# Substitutions in a minibinder against a methionine–tRNA ligase domain

A methionine, set between a leucine and an alanine in a β-strand, was the most distinctive residue of this site. The target was the tRNA-binding domain of methionine–tRNA ligase from Salinibacter ruber, and the binder was a 93-residue minibinder. All structures and effects on binding were computed rather than measured.

Target: DFTQLDLRAGTVTTAEPVPDADKLLRLEVDLGFEERQILAGVAEQMAPDDVVGLEVVVVANMAPKEMFGFESQGMVLMAEEPDGTFVPVTTEAEDGSVVR

Starting binder: SSFSKVDRATLLDIAKIALEIFLEAEDDSDEPYYAELSDGSTLEVYGAKKVGNYLIFGATLDDGTEFTITVYYDEDDPNYAFALNIRFEDDDN

Modelled complex:
Amino acid sequence: DFTQLDLRAGTVTTAEPVPDADKLLRLEVDLGFEERQILAGVAEQMAPDDVVGLEVVVVANMAPKEMFGFESQGMVLMAEEPDGTFVPVTTEAEDGSVVR
Amino acid sequence: SSFSKVDRATLLDIAKIALEIFLEAEDDSDEPYYAELSDGSTLEVYGAKKVGNYLIFGATLDDGTEFTITVYYDEDDPNYAFALNIRFEDDDN
């Protein structure tokens, strides 16, 4: 039981590189009830255009952290195929749904 | 190659278990962690290895599927993670 984690479905609406942080993309993720900026460690595997529009699962109850001049308000969950391809951990639930 | 090694519900279960282990592992990390997934199968998670700001766990499903779980975290705040990746092991062909 992961009642201490607040997992939410969301959709990536924008993605941009982060200056001076070549492993990070700066995402805006629409959680339905709000949109969040999230820095995600996926830039080595995915271009910004590959990420926009994806449905993702976000850890939504992390303390915000400022890094590289931006605030990150969560973490996007990813899986990696053996060939290095990232695939988002996703669900069929609507944006903002609690993922249990 | 495809992501067909596990279905998406199983992948979500694995990600949830991995986050729980990350949050708990610092105090008692030398024991294997066992969990039952929603489909009744068993996940064994073992061996934490720290490499810079990554924490890497090995894991095996009861059908023999092996993968690693990598958590990219803040060395100055070890409860703050930037990313969690589940990487399935390649079959040598």

Every substitution was in the binder. Each variant was built on and compared with the reference, the best design up to that point.

1. Ala83→Ile changed a strand and Glu89→Gly a loop. The starting design had no reliable docking, so neither original residue had known partners. With these substitutions, the target was predicted to find the binder a looser partner. The placement remained too uncertain to explain why.

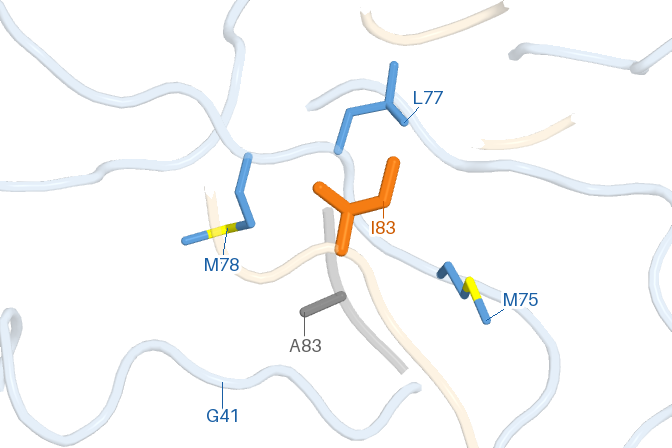
Ala83→Ile near target Gly41, Met75, Leu77 and Met78, with the old side chain gray, the new one orange and target residues blue. Each close-up shows one of several predicted models, with close polar atoms joined by dashes; a bond that most other predictions lack is treated as absent in the text.

2. Ser2→Ala lay near the N-terminus, and Leu19→Glu and Leu23→Pro in the first helix, all without assignable contacts. Predicted binding went down against the reference. No dependable pose emerged, though proline, lacking an amide hydrogen, may have disrupted the helix.

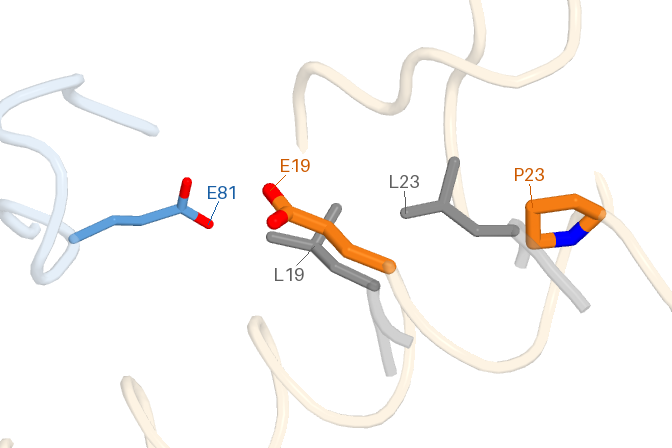
Leu19→Glu and Leu23→Pro with target Glu81, the old binder laid onto the new pose.

3. Arg8→Gln in the helix accompanied Asn85→Val in the sixth strand, again at positions without known partners. The pair seemed to help predicted binding and became the reference. A defined complex appeared: Gln8 lay against target Thr90 and hydrogen-bonded to its backbone, while Val85 met target Met78 and Phe86. Valine suits both strands and nonpolar neighbors, but either substitution could have been responsible.

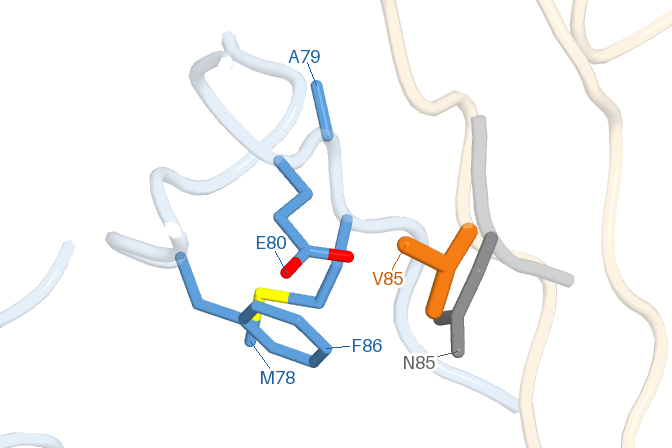
Asn85→Val beside target Met78, Ala79, Glu80 and Phe86.

4. Ala15→Leu and Glu24→Ala replaced helix residues that grazed target Leu77 and Phe2, respectively. Tyr80→Phe altered a loop residue resting on target Met62 and Lys65. The modelled interaction was undermined, and the docking became uncertain. Crowding at position 15 or loss of the tyrosine hydroxyl might have contributed.

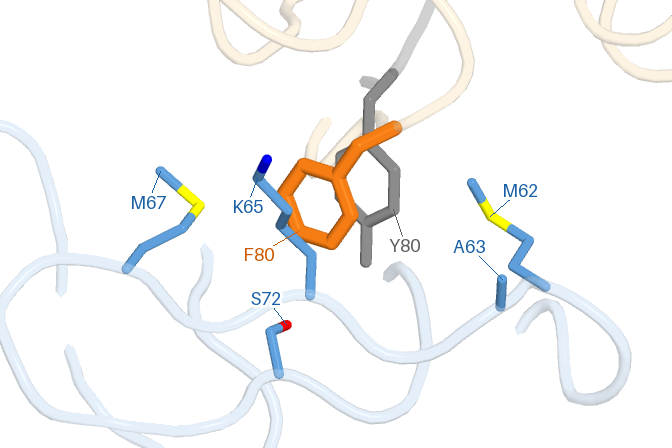
Tyr80→Phe near target Met62, Ala63 and Lys65.

5. Leu11→Tyr and Leu12→Ala replaced helix leucines, the first touching target Ala79 and Val89, the second target Val89 and Val99. Given these, the binder was expected to bind far worse. It lost its defined pose, plausibly because a bulky polar ring and a lone methyl group fitted this aliphatic patch poorly.

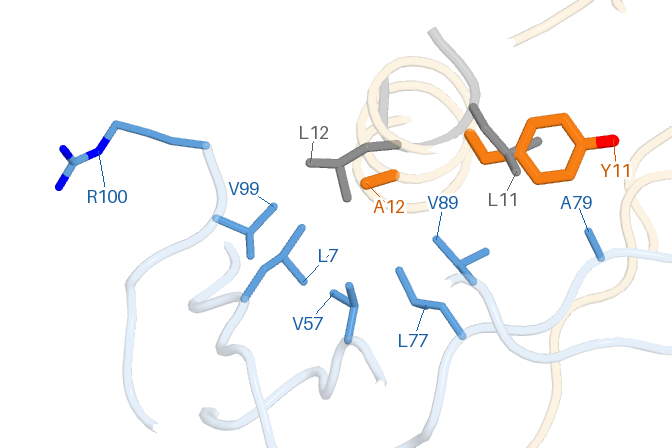
Leu11→Tyr and Leu12→Ala among target Leu77, Ala79, Val89 and Val99.

6. Glu24→Trp changed the helix residue brushing target Phe2, and Asp90→Val a loop residue against target Pro82. Predicted binding was diminished in this variant. Without a trustworthy pose, the cause remained unclear.

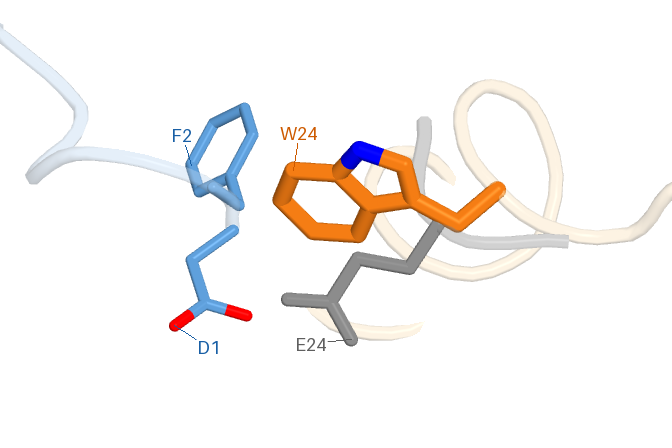
Glu24→Trp near target Asp1 and Phe2, the variant laid onto the earlier design's pose.

7. Phe3→Leu replaced a loop ring contacting target Ala79, Glu81 and Val87, and Phe82→Leu a strand ring contacting target Leu24 and Met67. The target was predicted to find this an essentially unchanged partner, so the reference stayed. Leu3 kept only target Glu81, Leu82 kept target Met67 and made a backbone hydrogen bond with target Gly41, and binder Val85 left target Met78. Gains and losses may have cancelled.

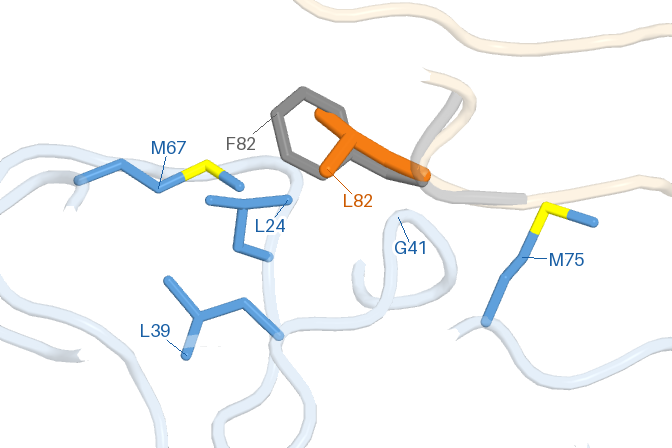
Phe82→Leu among target Leu24, Gly41, Met67 and Met75.

8. Leu12→Ile changed the helix contact with target Val89 and Val99. In the sixth strand, Ala83→Leu replaced a residue on target Gly41, and Phe88→Leu one skimming target Glu80, Glu81 and Pro82. Computed binding went up, and all three were carried forward. Ile12 retained target Val99, Leu88 only grazed target Glu80, and Leu83 reached target Met78 as well as Gly41. Binder Ser1 and Ser2 also gained hydrogen bonds to target Glu81. The longer nonpolar reach at 83 was a plausible, untested contributor.

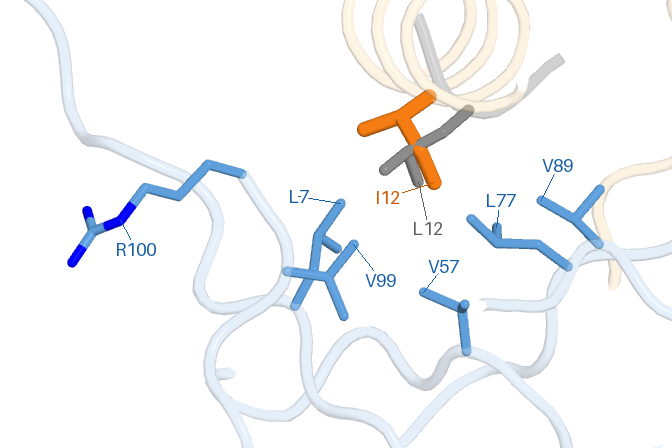
Leu12→Ile beside target Leu7, Val89 and Val99.

9. Asp77→Met replaced a loop residue salt-bridged to target Lys65, and Ala81→Asn one resting on target Met75. Together they seemed to hurt predicted binding. Met77 found no lasting partner, Asn81 lay instead against target Leu24 and Ala40, and binder Leu19 lost target Met75. Removing the charge pair and putting an amide on a nonpolar surface could each have been costly.

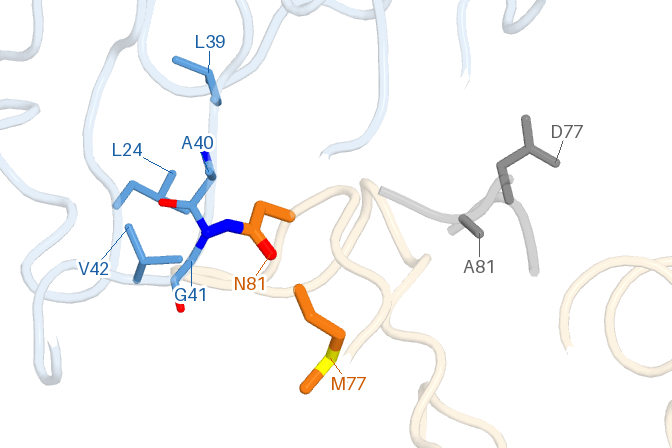
Ala81→Asn and Asp77→Met with target Leu24, Ala40 and Gly41, the old binder laid onto the new pose.

10. Phe3→Trp enlarged the ring on target Ala79 and Glu80, Arg87→Tyr changed a strand residue against target Glu80, and Asp90→Glu lengthened one grazing target Pro82. The modelled interaction was weakened. Trp3 kept its neighbors and hydrogen-bonded to the target's Glu80 backbone, Tyr87 stayed on that glutamate, and Glu90 made no persistent contact. Binder Ser2 lost its backbone bond to target Glu81. Removing a positive charge beside these acidic residues may have mattered.

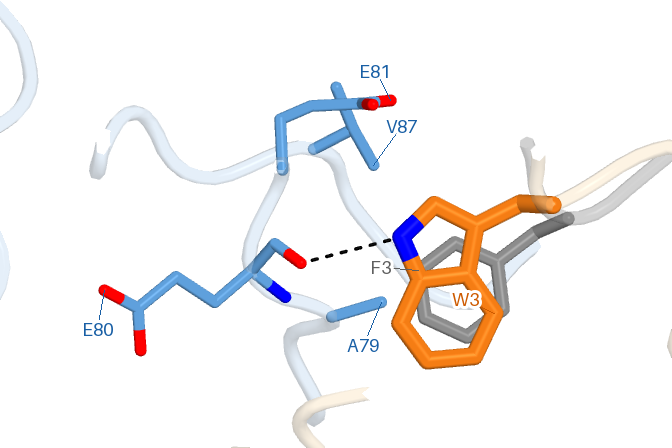
Phe3→Trp beside target Ala79, Glu80, Glu81 and Val87.

11. Phe3→Leu was made alone, at the loop position touching target Ala79 and Glu80. The binder was now expected to bind better, and this became the reference. Leu3 kept both contacts and added packing and a backbone hydrogen bond with target Glu81, while binder Ser1 and Ser2 lost hydrogen bonds there. Binder Leu84 gained target Leu77, and binder Arg87 engaged target Pro82. The smaller side chain probably let the loop settle closer. Its neutral showing in variant 7 had come in another background, together with Phe82→Leu.

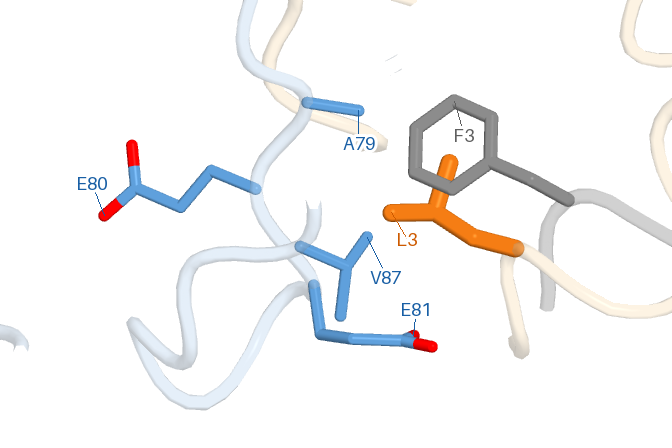
Phe3→Leu beside target Ala79, Glu80, Glu81 and Val87.

12. Ser2→Leu changed a residue grazing target Glu81, and Ala9→Gln a helix position without a steady partner. Lys16→Met replaced a helix lysine that lay along target Leu5, Leu7 and Arg100 and hydrogen-bonded to the Arg100 backbone. Predicted binding was diminished. Met16 lost that bond and target Leu5, although Gln9 bonded to the Arg100 backbone. Leu2 took over packing on target Ala79 and the backbone bond to target Glu81 from binder Leu3. Either the shifted loop or the missing amine could explain the decline.

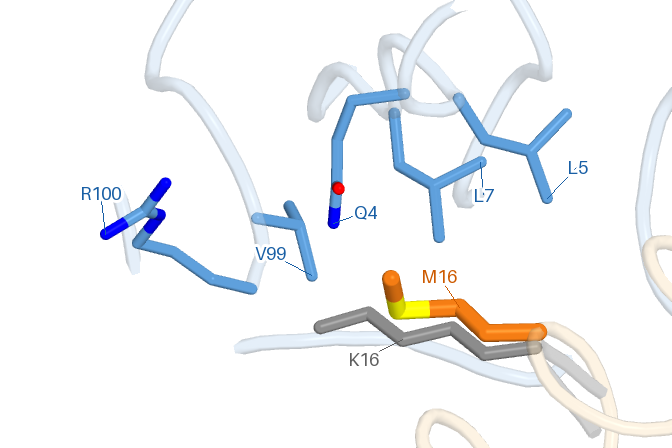
Lys16→Met beside target Leu5, Leu7 and Arg100.

13. Ala9→Gln, at the same unengaged helix position, was paired with Ala81→Pro, in the loop against target Met75. The target was predicted to find this a tighter partner, and both were kept. Gln9 only brushed target Arg100, whereas Pro81 contacted target Met62 and Met75, and binder Tyr80 gained a hydrogen bond to the target's Ala63 backbone. Proline may have stiffened the loop while supplying nonpolar surface, although it was never tested alone.

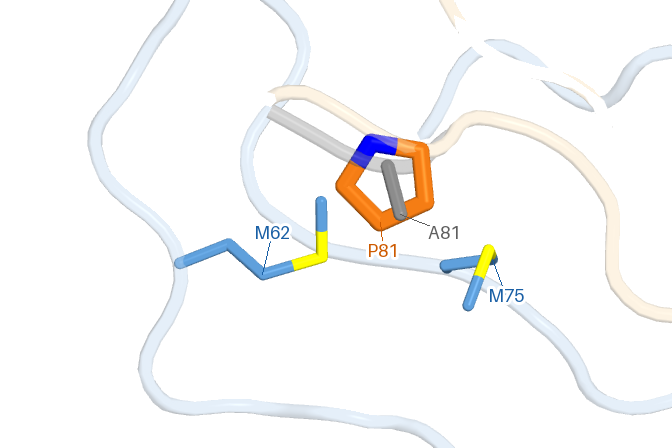
Ala81→Pro against target Met62 and Met75.

14. Lys16→Met replaced the lysine touching target Phe2, Leu5, Leu7 and Arg100, while Asp63→Ser changed a loop outside the interface. Computed binding fell below the reference. Ser63 stayed unengaged, and Met16 kept only target Leu7 and Arg100, without the hydrogen bond. Binder Arg87 also lost its salt bridge to target Glu80 and its hold on target Pro82. Methionine apparently could mimic lysine's hydrocarbon stem but not its charged tip.

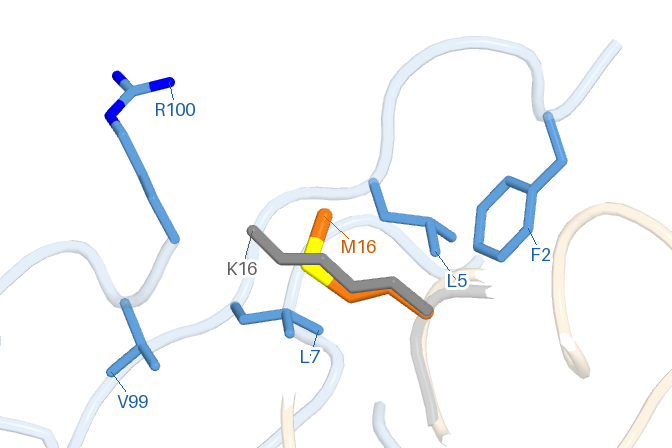
Lys16→Met among target Phe2, Leu5, Leu7 and Arg100.

15. Ala18→Met changed a helix position with no steady contact, Glu20→Arg reversed a charge against target Phe2, and Phe82→Gln replaced a ring lightly touching target Gly41 and Met75. The combination seemed to hurt predicted binding badly. No reliable pose survived to show why, though position 82 might need a nonpolar residue, since the variant with leucine there had held level.

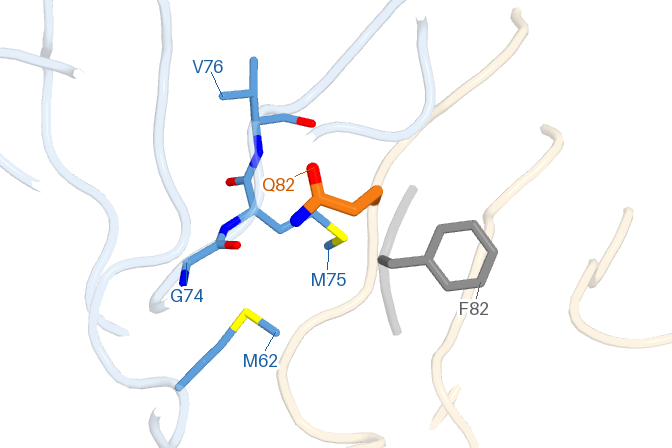
Phe82→Gln near target Met62, Gly74 and Met75, the variant laid onto the earlier design's pose.

16. Asp7→Ser in a loop and Phe57→Met in the fourth strand replaced residues without persistent target contacts. The modelled interaction was essentially undisturbed, and the reference was retained. Neither new residue engaged the target, which probably explained the indifference, although binder Asp74 gained contact with target Lys65.

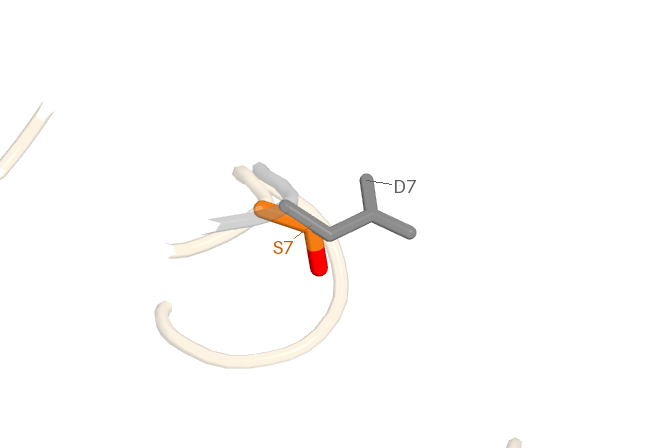
Asp7→Ser, with no target residue close enough to be drawn.

17. Lys16→Met again replaced the lysine bonded to the target's Arg100 backbone, now with Pro32→Ile in a loop and Phe67→Met in the fifth strand, both outside the interface. This binder was expected to bind far worse. Met16 touched only target Leu5 and Leu7, binder Leu3 lost its backbone bond to target Glu81, and binder Leu84 left target Met75. Ile32 and Met67 remained unengaged but may have compounded the loss by disturbing the fold.

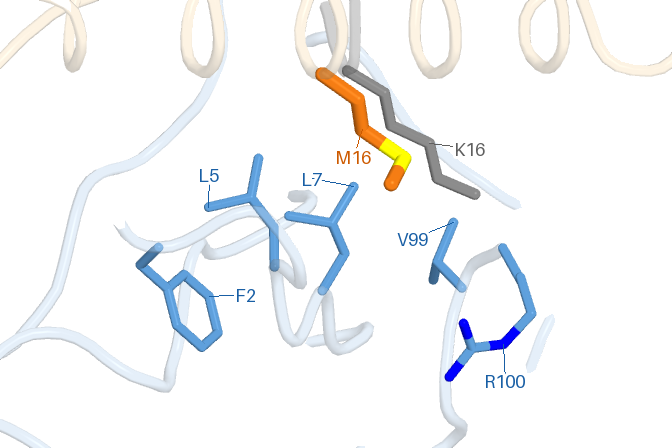
Lys16→Met near target Phe2, Leu5, Leu7 and Arg100.

18. Leu3→Phe replaced the leucine spanning target Ala79, Glu80 and Glu81, and Ile12→Pro the helix residue on target Val99. Predicted binding was greatly diminished. Phe3 lost target Glu81, and although Pro12 touched target Val89 and Val99, binder Gln8 and Lys16 lost their hydrogen bonds to the target backbone. Proline probably distorted the helix between them, adding to the cost of undoing variant 11.

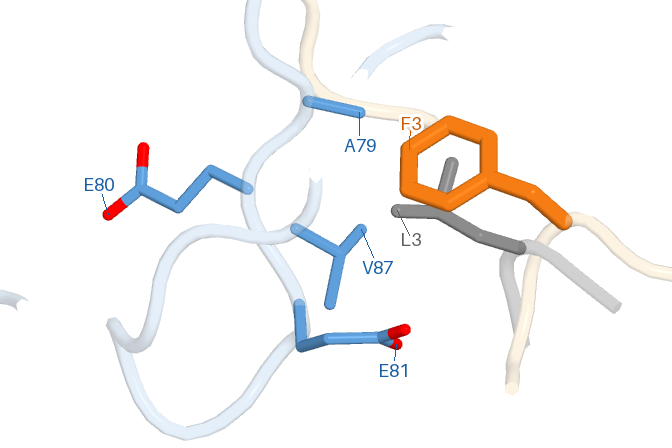
Leu3→Phe beside target Ala79, Glu80, Glu81 and Val87.

The best design was variant 13, which had a confidently modelled interface and was predicted to bind far better than the start. It carried Phe3→Leu, Arg8→Gln, Ala9→Gln, Leu12→Ile, Ala81→Pro, Ala83→Leu, Asn85→Val and Phe88→Leu.

Final binder: SSLSKVDQQTLIDIAKIALEIFLEAEDDSDEPYYAELSDGSTLEVYGAKKVGNYLIFGATLDDGTEFTITVYYDEDDPNYPFLLVIRLEDDDN

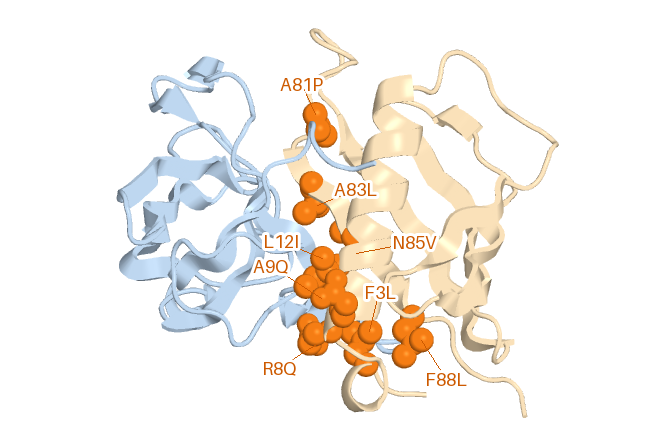
The final complex, with the target pale blue, the binder pale orange and side chains that differ from the start as orange spheres.

The predictions favored a binder strand paired with the target's, through backbone hydrogen bonds from binder Leu84, Ile86 and Leu88 to target Met78 and Glu80. Aliphatic residues at binder positions 83 to 85 covered target Met75, Leu77, Met78 and Phe86, while binder Arg87 matched the charge of target Glu80. Leucine was preferred to phenylalanine at binder position 3, the only preference established by a lone substitution.

On the binder's helix, the favored pattern was aliphatic residues at 11, 12 and 19, alanine at 15, and Gln8 and Lys16 hydrogen-bonding to the backbone of target Thr90 and Arg100. In the loop, binder Asp74 and Asp77 paired with target Lys65, and binder Tyr80 and Pro81 covered target Met62. Though tested only in combinations, the changes the predictions argued against were proline in the helix, methionine at 16, tyrosine at 11 with alanine at 12, polar amides at 81 or 82, and loss of the charge at 77 or 87.